# Reading a nanobody interface on a Dyella antitoxin-domain protein

The surface this nanobody covers is a patch of helices and connecting loops, where charged side chains lie among hydrophobic ones. It belongs to the target, the antitoxin Xre/MbcA/ParS-like toxin-binding domain-containing protein from Dyella.

Target sequence, possibly a single domain of the protein: MYPTLPPSESASVSEVLHRIADSAHRFLKGIRNLSDQQLIHAARDSAADIQLQPQAAEDVRRLGLILDEIQRAQSRLSNDNAIKAAKARSDKIKQELVASGEVLVSKDFAELAGISRQAVHKGLQAGTYFALQPGGRELYYPAFLADKELRALGLTDALNILADETPWNKWLFFTTQLGSLAGRTPLQALRDRAKEPVLTAARAYRER

Starting nanobody: EVQLVESGGGLVQAGGSLRLSCVASGITYSNINMAWYRQPPGNERDWVATIKFDKIKYADSVKGRFTVSRDNAKNTLYLQMNSLEPEDTATYYCWDTVSRIWGQGTLVTVSS

Co-folded model of the target and the binder:
Amino acid sequence: MYPTLPPSESASVSEVLHRIADSAHRFLKGIRNLSDQQLIHAARDSAADIQLQPQAAEDVRRLGLILDEIQRAQSRLSNDNAIKAAKARSDKIKQELVASGEVLVSKDFAELAGISRQAVHKGLQAGTYFALQPGGRELYYPAFLADKELRALGLTDALNILADETPWNKWLFFTTQLGSLAGRTPLQALRDRAKEPVLTAARAYRER
Amino acid sequence: EVQLVESGGGLVQAGGSLRLSCVASGITYSNINMAWYRQPPGNERDWVATIKFDKIKYADSVKGRFTVSRDNAKNTLYLQMNSLEPEDTATYYCWDTVSRIWGQGTLVTVSS
């Protein structure tokens, strides 16, 4: 379940998701007293009107994904245009990850990495690789996993530390700039040969 | 040690054309998975096009107007932009999806 939900012994998953969506909604409306559509536009316009540091731009993108998932869950209790709008935004973000080539189906990943599809499957089972489901049943592999040099620089060790994390949390860890890495992402820090700081960050992420 | 340098940006009137270049070092283009992005003033970076080996995909907003090509001998990725509109005004970046390295960008301004 993403994000982590406040517990209630009797609450259904739907009820808990509604409480989270309602809390986020009230916070945004409390800022501006705006309709749902106005809140969405204001969030986009605020991000667009600010010269964002790379970390801030990433944080806005992550918030958008979280808000879209909250809206999707809330919309399961409604048959209106809000359901379709929230789903369309979430689908667009996921479609752009696929279309941009940041994540690849097994065939394309195998070709990029210069290995067989069987080796891709073995790597997934062994934890050498991880895969995302942006939509549907198809598995997509982050393109950065194809970098064999990066694996030797500590990527495999970091993945082992994160073995129990969800695929999306693994993605977020590797692609988010961290203060403990001087504003670099873990991938950037590995390329700089800063393996031990990345492993320390992975342990901290695991134990959060 | 991957470095990407974009060039070819400038000021152009609506309806005009520009050709952007992205020169790479530290990358061999034989197994390319690279993209063009753009960042309009005050906005987030938007995906424009991706070249994945010999397969190219474009964002809906640029299909039919923009063309990606490459020159492996020069380690250069190109973006040919035709029928430019003011909405195409942005800093254009190339992006290596494997290393996740950005170039510094090249500014394109399309005037009415």
């Amino acid at each position: 379940m993403y994000p982590t939900l406040p517990p209630s012994e009797s609450a259904s998953v739907s009820e808990v998701l509604h409480r989270i969506a309602d809390s986020a909604h009230r916070f945004l409306k409390g800022i501006r007293n705006l309709s749902d559509q106005q809140l969405i536009h204001a969030a986009r316009d605020s991000a667009a009107d600010i010269q964002l540091q790379p970390q801030a731009a990433e944080d806005v993108r992550r918030l958008g994904l979280i808000l879209d998932e909250i809206q999707r869950a809330q919309s399961r209790l409604s048959n209106d245009n809000a359901i379709k709008a929230a789903k369309a935004r979430s689908d667009k973000i996921k479609q752009e990850l696929v279309a941009s080539g940041e994540v690849l189906v097994s065939k394309d990943f195998a070709e990029l990495a210069g290995i067989s599809r069987q080796a891709v499957h073995k790597g997934l089972q062994a934890g050498t690789y991880f895969a995302l489901q942006p939509g549907g049943r198809e598995l997509y592999y982050p393109a950065f996993l194809a970098d064999k040099e990066l694996r030797a620089l500590g990527l495999t060790d970091a993945l082992n530390i994160l073995a129990d994390e969800t695929p999306w949390n693994k993605w977020l860890f590797f692609t988010t700039q961290l203060g403990s890495l001087a504003g670099r992402t873990p991938l950037q820090a590995l390329r700089d040969r800063a393996k031990e700081p990345v492993l320390t960050a992975a342990r901290a992420y695991r134990e959060r | 040690e991957v470095q990407l340098v974009e060039s070819g940006g400038g000021l152009v009137q609506a309806g005009g054309s520009l050709r952007l270049s992205c020169v790479a070092s530290g990358i061999t283009y034989s197994n390319i998975n690279m993209a063009w992005y753009r960042q309009p003033p005050g906005n987030e970076r938007d995906w424009v096009a991706t070249i994945k080996f010999d397969k190219i995909k474009y964002a809906d907003s640029v299909k039919g107007r923009f063309t990606v090509s490459r020159d492996n001998a020069k380690n250069t990725l190109y973006l040919q932009m035709n029928s430019l509109e003011p909405e195409d005004t942005a800093t254009y970046y190339c992006w290596d999806t494997v290393s996740r390295i950005w170039g510094q960008g090249t500014l394109v301004t399309v005037s009415s």

Every structure and binding outcome here is a computed estimate, and none has been measured. Each trial makes a pair of swaps in the working design, the best binder so far. Numbering is sequential along each chain and follows no antibody scheme. Residues belong to the binder unless assigned to the target, and CDR1, CDR2 and CDR3 are the binder's variable loops.

## The variable loops against the target

Trial 1 pairs Ile32→Pro in CDR1 with Arg100→Gln in CDR3. Ile32 has no lasting contact, while Arg100 forms a salt bridge with target Glu102 and rests against target Phe144 and Thr175. Is the binder improved by these swaps?

Prediction: It appears not; modelled binding worsens greatly, and the starting design stays. The variant cannot be placed reliably on the target. Glutamine lacks the charge for a salt bridge and proline restricts the backbone, so either could be responsible.

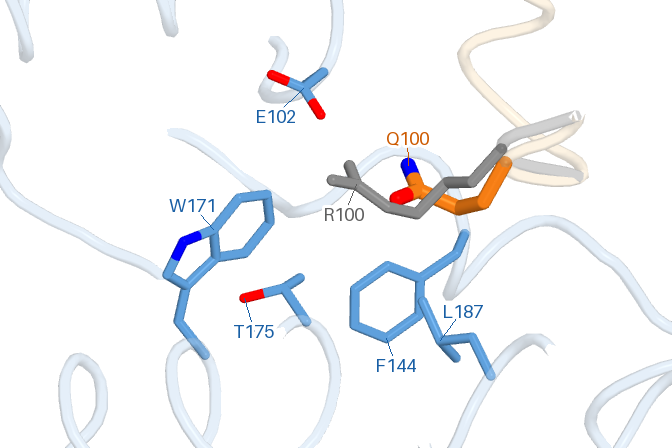
Arg100→Gln, with the old side chain gray, the new one orange, and target Glu102, Phe144, Trp171, Thr175 and Leu187 blue. Dashes in these pictures mark polar contacts in a single prediction; only those that persist from model to model count as bonds in the text.

Trial 2 makes Lys57→Asn in CDR2 and Ser99→Arg in CDR3. Lys57 only grazes target Ala99, and the backbone of Ser99 hydrogen-bonds to target Arg191. Do these swaps compromise recognition of the target?

Prediction: No, computed recognition improves greatly, and both swaps enter the working design. Asn57 hydrogen-bonds to the backbone of target Ala99, a job that suits a short amide. Arg99 keeps the backbone bond and also lies against target Arg191.

Elsewhere, Trp47 meets target Glu96, while target Glu102 gains a hydrogen bond from Trp95 and contact with Thr97. Val98 loses its backbone bond to target Arg191, and Arg100 leaves target Thr175. The binder may be settling into a better fit, though neither swap can be credited alone.

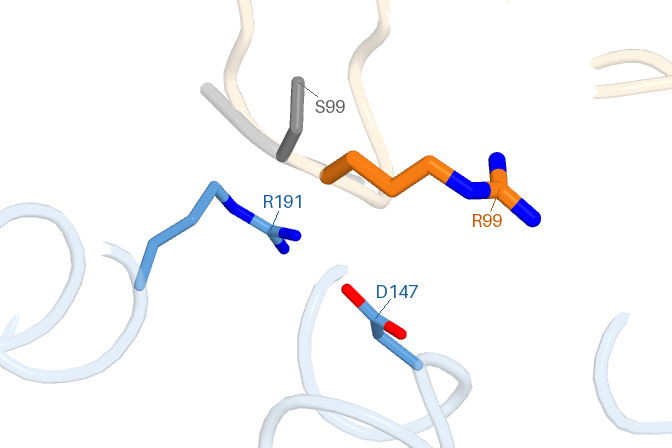
Ser99→Arg beside target Asp147 and Arg191.

Trial 3 combines Asn33→Val in CDR1 with Val98→Asn in CDR3. Asn33 hydrogen-bonds to the backbone of target Gly101 and touches target Leu112. Val98 sits against target Leu112, Ala146 and Asp147. What verdict describes the consequence for binding?

Prediction: Improvement. Modelled binding is better, and both swaps are carried forward. Val33 gives up the hydrogen bond and nestles against target Gly101 and Leu112, while Asn98 contacts target Leu112 and Ala143. A nonpolar valine may suit the neighbouring leucine, but the contributions cannot be separated.

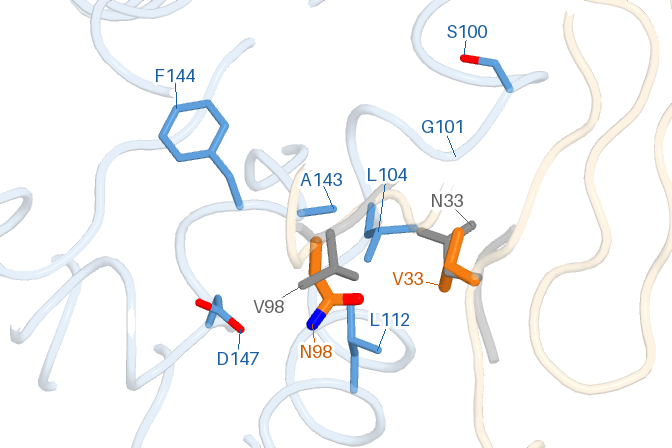
Val98→Asn and Asn33→Val among target Ser100, Gly101, Leu104, Leu112, Ala143, Phe144 and Asp147.

## The CDR2 and CDR3 contact patches

Trial 4 makes Phe53→Val in CDR2 and Ile101→Gly in CDR3. Phe53 lies across Asp108, Glu111 and Leu112 on a target helix, and Ile101 just brushes target Arg191. Is the binder improved by this pair?

Prediction: It appears not; expected binding is much worse, and the pair is dropped. No dependable arrangement of the complex emerges. Valine may cover too little of the helix, and glycine may loosen CDR3.

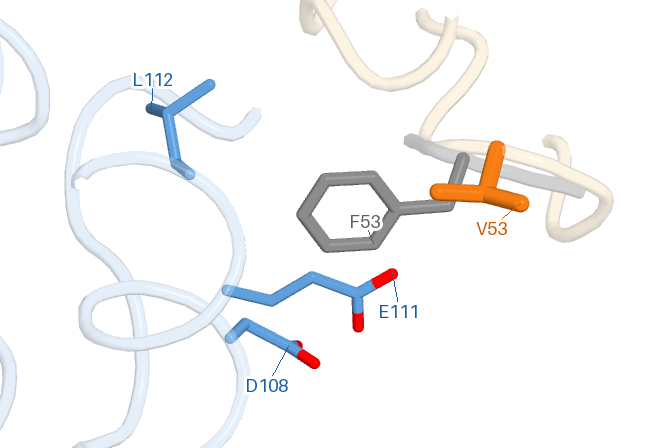
Phe53→Val, laid onto the earlier design's pose, with target Asp108, Glu111 and Leu112.

Trial 5 tests Thr50→Ser in CDR2 with Asn98→Asp. Thr50 touches target Ser100 and hydrogen-bonds to its backbone, while Asn98 contacts target Leu112 and Ala143. Do these swaps compromise recognition?

Prediction: Yes, computed recognition is severely compromised, so the working design stands. With no trustworthy placement, contacts cannot explain the loss. Serine keeps the hydroxyl but sheds a methyl group, and aspartate might be repelled by nearby target Asp147.

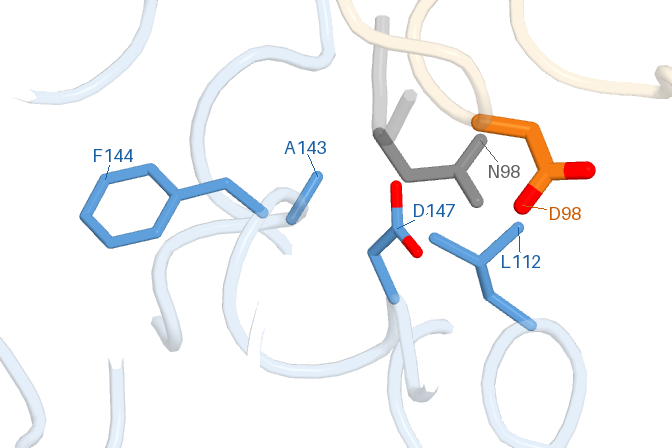
Asn98→Asp with target Leu112, Ala143, Phe144 and Asp147.

Trial 6 joins Asn98→Asp to Arg100→Pro. Asn98 sits by target Leu112 and Ala143. Arg100 holds its salt bridge to target Glu102 and now leans on target Phe144 and Leu187. What happens to binding?

Prediction: Decline. The modelled loss is large, and neither swap is kept. The binder sits differently, with Asp98 against target Thr166 and Pro100 against target Trp168. Adding a negative charge, removing a positive one and constraining the backbone may leave CDR3 unsuited to its former site.

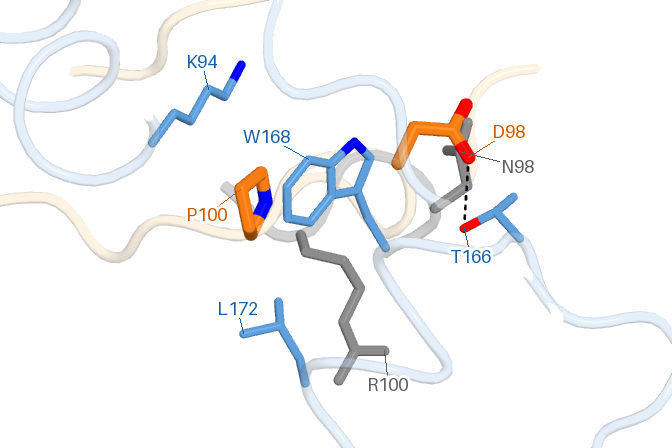
Arg100→Pro and Asn98→Asp, with the earlier binder laid onto the variant's pose, near target Lys94, Thr166, Trp168 and Leu172.

## Around target Leu112 and Glu102

Trial 7 makes Asn31→Tyr in CDR1 and Arg100→Leu. Asn31 skims target Glu111 and Leu112, while Arg100 engages target Glu102, Phe144 and Leu187. Is the binder improved by these swaps?

Prediction: It appears not; computed binding falls sharply, and both are set aside. The variant finds no convincing position. Leucine is hydrophobic but cannot pair with target Glu102, a plausible cost, although the bulky tyrosine may also interfere.

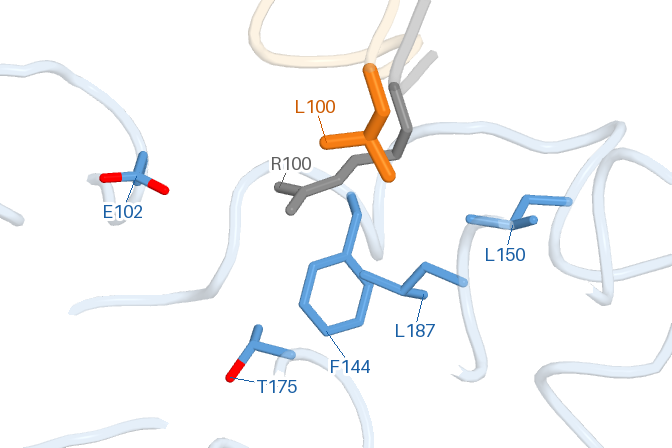
Arg100→Leu with target Glu102, Phe144, Leu150, Thr175 and Leu187.

Trial 8 combines Phe53→Asp with Asn98→Leu. Phe53 covers target Asp108, Glu111 and Leu112, and Asn98 meets target Leu112 and Ala143. Does this pair compromise recognition?

Prediction: Yes, modelled recognition suffers greatly, and the working design is unchanged. Asp53 puts a negative charge close to target Glu111, and Val33 loses touch with target Leu112. Leu98 reaches target Leu112, Ala146 and Asp147, as valine does before trial 3. Loss of the ring, compounded by repulsion, is a likely contributor.

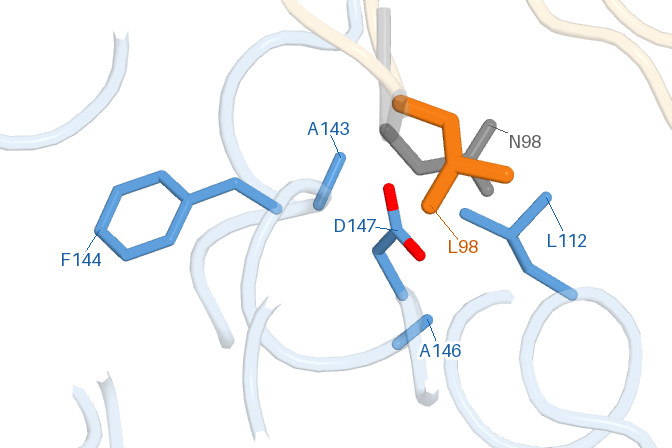
Asn98→Leu with target Leu112, Ala143, Phe144, Ala146 and Asp147.

Trial 9 tries Asn57→Val with Thr97→Arg in CDR3. Asn57 bonds to the backbone of target Ala99, and Thr97 rests against target Glu102. Which verdict sums up the effect on binding?

Prediction: Decline. The expected drop is steep, and the swaps are discarded. The complex is too uncertain to read contacts from. Valine's side chain cannot hydrogen-bond, and arginine, despite complementing the glutamate's charge, may be too large for the space threonine occupies.

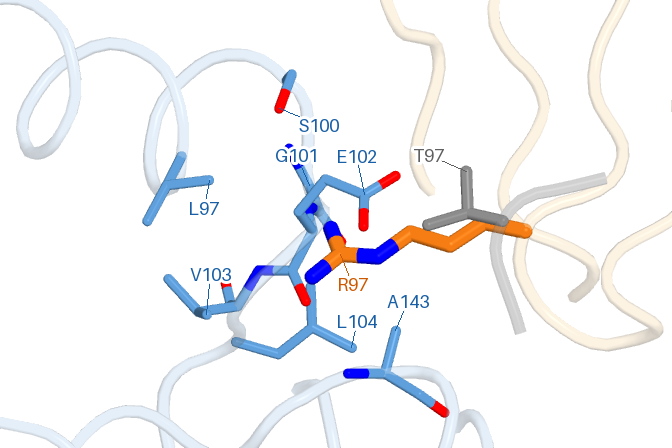
Thr97→Arg, laid onto the earlier design's pose, with target Leu97, Ser100, Gly101, Glu102, Val103, Leu104 and Ala143.

## The acidic helix and the CDR3 edge

Trial 10 makes Phe53→Leu and Ile101→Pro. Phe53 spans target Asp108, Glu111 and Leu112, whereas Ile101 has only glancing contact with target Arg191. Is the binder improved by this combination?

Prediction: It appears not; computed binding is far poorer, and neither swap stays. No reliable binding geometry results. Leucine may be a poor substitute for a flat ring, or proline may distort the end of CDR3.

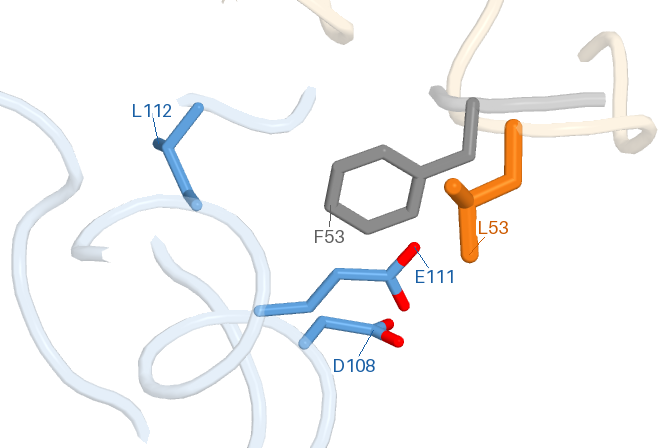
Phe53→Leu, laid onto the earlier design's pose, with target Asp108, Glu111 and Leu112.

Trial 11 pairs Arg99→Glu with Ile101→Gln. In the working design, Arg99 now only brushes target Asp147 and Arg191, and Ile101 grazes the latter. Do these swaps compromise recognition?

Prediction: Yes, recognition is expected to weaken greatly, so both are dropped. The binder's placement becomes uncertain. Glutamate could be repelled by target Asp147, but the faint original contacts do not explain so large a loss.

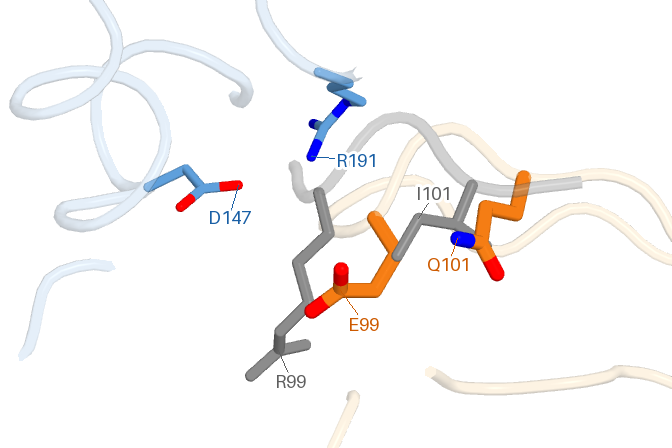
Arg99→Glu and Ile101→Gln beside target Asp147 and Arg191.

Trial 12 combines Phe53→Val with Asn98→Gly. Both old residues touch target Leu112, with Phe53 also on target Asp108 and Glu111, and Asn98 on target Ala143. What is the binding consequence?

Prediction: Decline. Modelled binding is much weaker, and the working design holds. Val53 scarcely reaches target Glu111, and Gly98 only skims target Leu112, Ala143, Phe144, Asp147 and Leu150. Val33 also parts from target Gly101, and Lys52 from target Leu104. The smaller residues probably leave the interface underfilled.

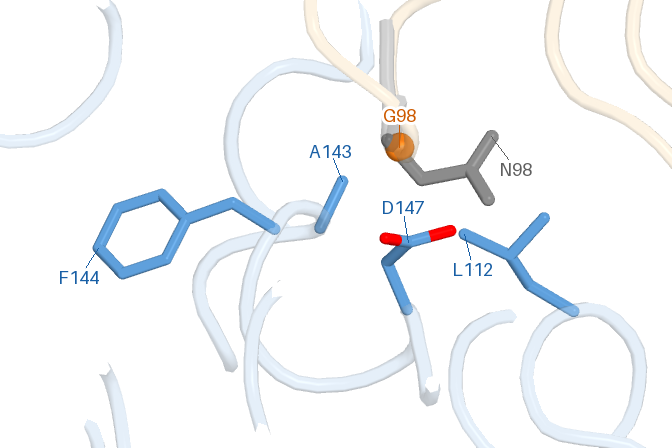
Asn98→Gly with target Leu112, Ala143, Phe144 and Asp147.

Trial 13 tests Phe53→Leu with Arg100→His. Phe53 lies over target Asp108, Glu111 and Leu112, while Arg100 pairs with target Glu102 and touches target Phe144 and Leu187. Is the binder improved by these swaps?

Prediction: It appears not; computed binding worsens greatly, and the pair is left behind. Leu53 retains the acidic neighbours but misses target Leu112, and Lys52 fits less closely against target Asp108. His100 keeps the hydrophobic contacts without the salt bridge. A need for positive charge would fit every replacement tried at position 100, though each comes with another swap.

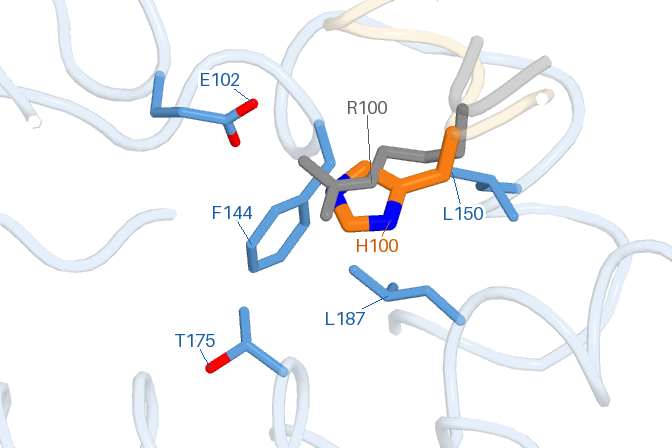
Arg100→His with target Glu102, Phe144, Leu150, Thr175 and Leu187.

Trial 14 makes Arg99→Tyr and Ile101→Gln. Both old side chains lightly touch target Arg191, and Arg99 also skims target Asp147. Does this pair compromise recognition?

Prediction: Yes, modelled recognition is badly compromised, and neither swap is adopted. There is no credible placement to inspect. Tyrosine is neutral, so added negative charge cannot explain both this result and trial 11. Losing Arg99, gaining Gln101, or both may matter more.

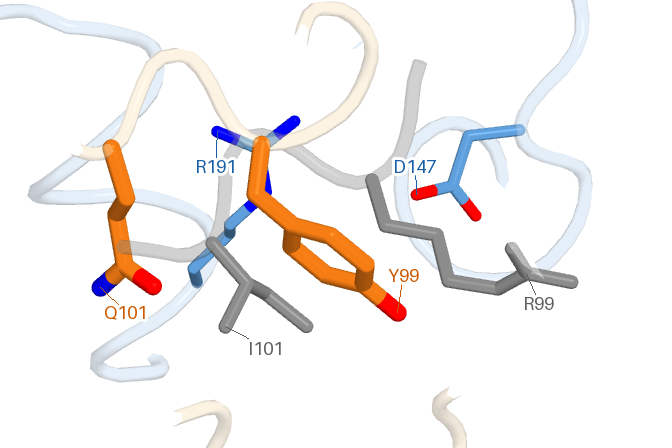
Arg99→Tyr and Ile101→Gln beside target Asp147 and Arg191.

## CDR2 and the neighbouring framework

Trial 15 joins Lys52→Leu in CDR2 to Arg99→Gln. Lys52 lies along target Leu104 and Asp108, forming a salt bridge with the aspartate. Arg99 grazes target Asp147 and Arg191. Which verdict describes the effect on binding?

Prediction: Decline. The computed loss is large, so the working design remains. Leu52 touches the same residues without the salt bridge, and Val33 loses target Gly101. Lys55 takes up a bridge to target Asp108, and the backbone of Gln99 bonds to target Arg191, but these apparently do not make up for what is removed.

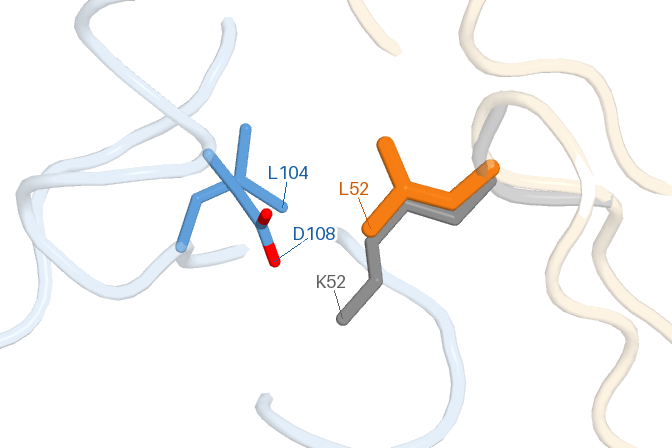
Lys52→Leu, with the earlier binder laid onto the variant's pose, beside target Leu104 and Asp108.

Trial 16 makes Thr50→Tyr and Asn57→His. Both old residues hydrogen-bond to the target backbone, Thr50 at Ser100 and Asn57 at Ala99. Is the binder improved by these swaps?

Prediction: It appears not; modelled binding worsens, and the swaps are not kept. Tyr50 hydrogen-bonds to target Glu96 and covers target Glu96, Ala99 and Ser100, exactly the residues that framework Trp47 loses. His57 only brushes target Ala99, while Asn31 gains contact with target Glu111. Tyrosine seems to displace the tryptophan, and the lost backbone bonds may add to the cost.

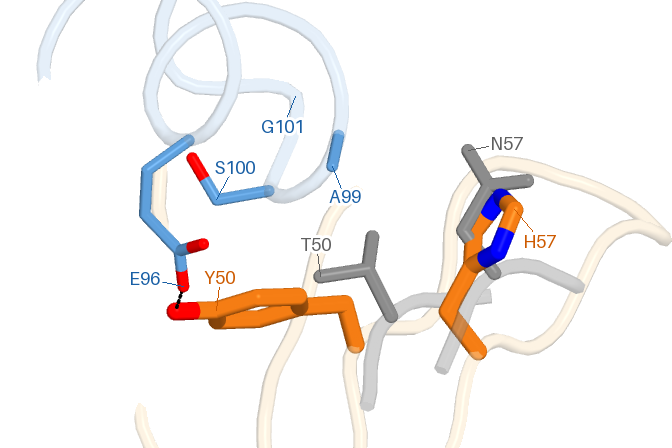
Thr50→Tyr and Asn57→His with target Glu96, Ala99, Ser100 and Gly101.

## The whole interface

The best design overall comes from trial 3 and carries Asn33→Val, Lys57→Asn, Val98→Asn and Ser99→Arg. Its predicted binding is far better than that of the starting nanobody, and its interface is modelled with confidence.

Final sequence: EVQLVESGGGLVQAGGSLRLSCVASGITYSNIVMAWYRQPPGNERDWVATIKFDKINYADSVKGRFTVSRDNAKNTLYLQMNSLEPEDTATYYCWDTNRRIWGQGTLVTVSS

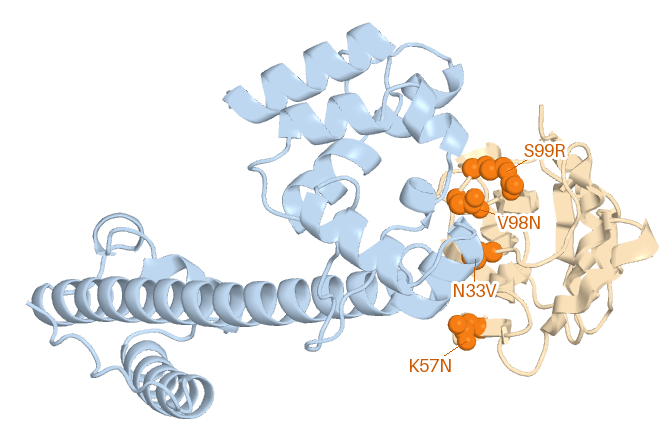
The whole final complex, with the target pale blue, the binder pale orange and the side chains that differ from the start as orange spheres.

Because the swaps come in pairs, what this target wants at any one position is an inference. The predictions favor long, positive side chains where a target acid adjoins hydrophobic surface: Arg100 at target Glu102, Phe144 and Leu187, and Lys52 at target Asp108 and Leu104. Around target Leu112, they favor an aromatic Phe53, a compact nonpolar Val33 and a neutral, polar Asn98.

Along the target stretch from Glu96 to Glu102, they favor small hydrogen-bonding residues, Thr50 and Asn57, that reach the backbone and leave room for Trp47, with Trp95 and a small Thr97 meeting target Glu102. They also favor keeping Arg99 and Ile101, light as their contacts are. The changes they count against are acidic residues at binder positions 53, 98 and 99, proline or glycine at the CDR3 positions tried, extra bulk at 50 or 97, and loss of the ring at 53 or the positive charge at 52 or 100.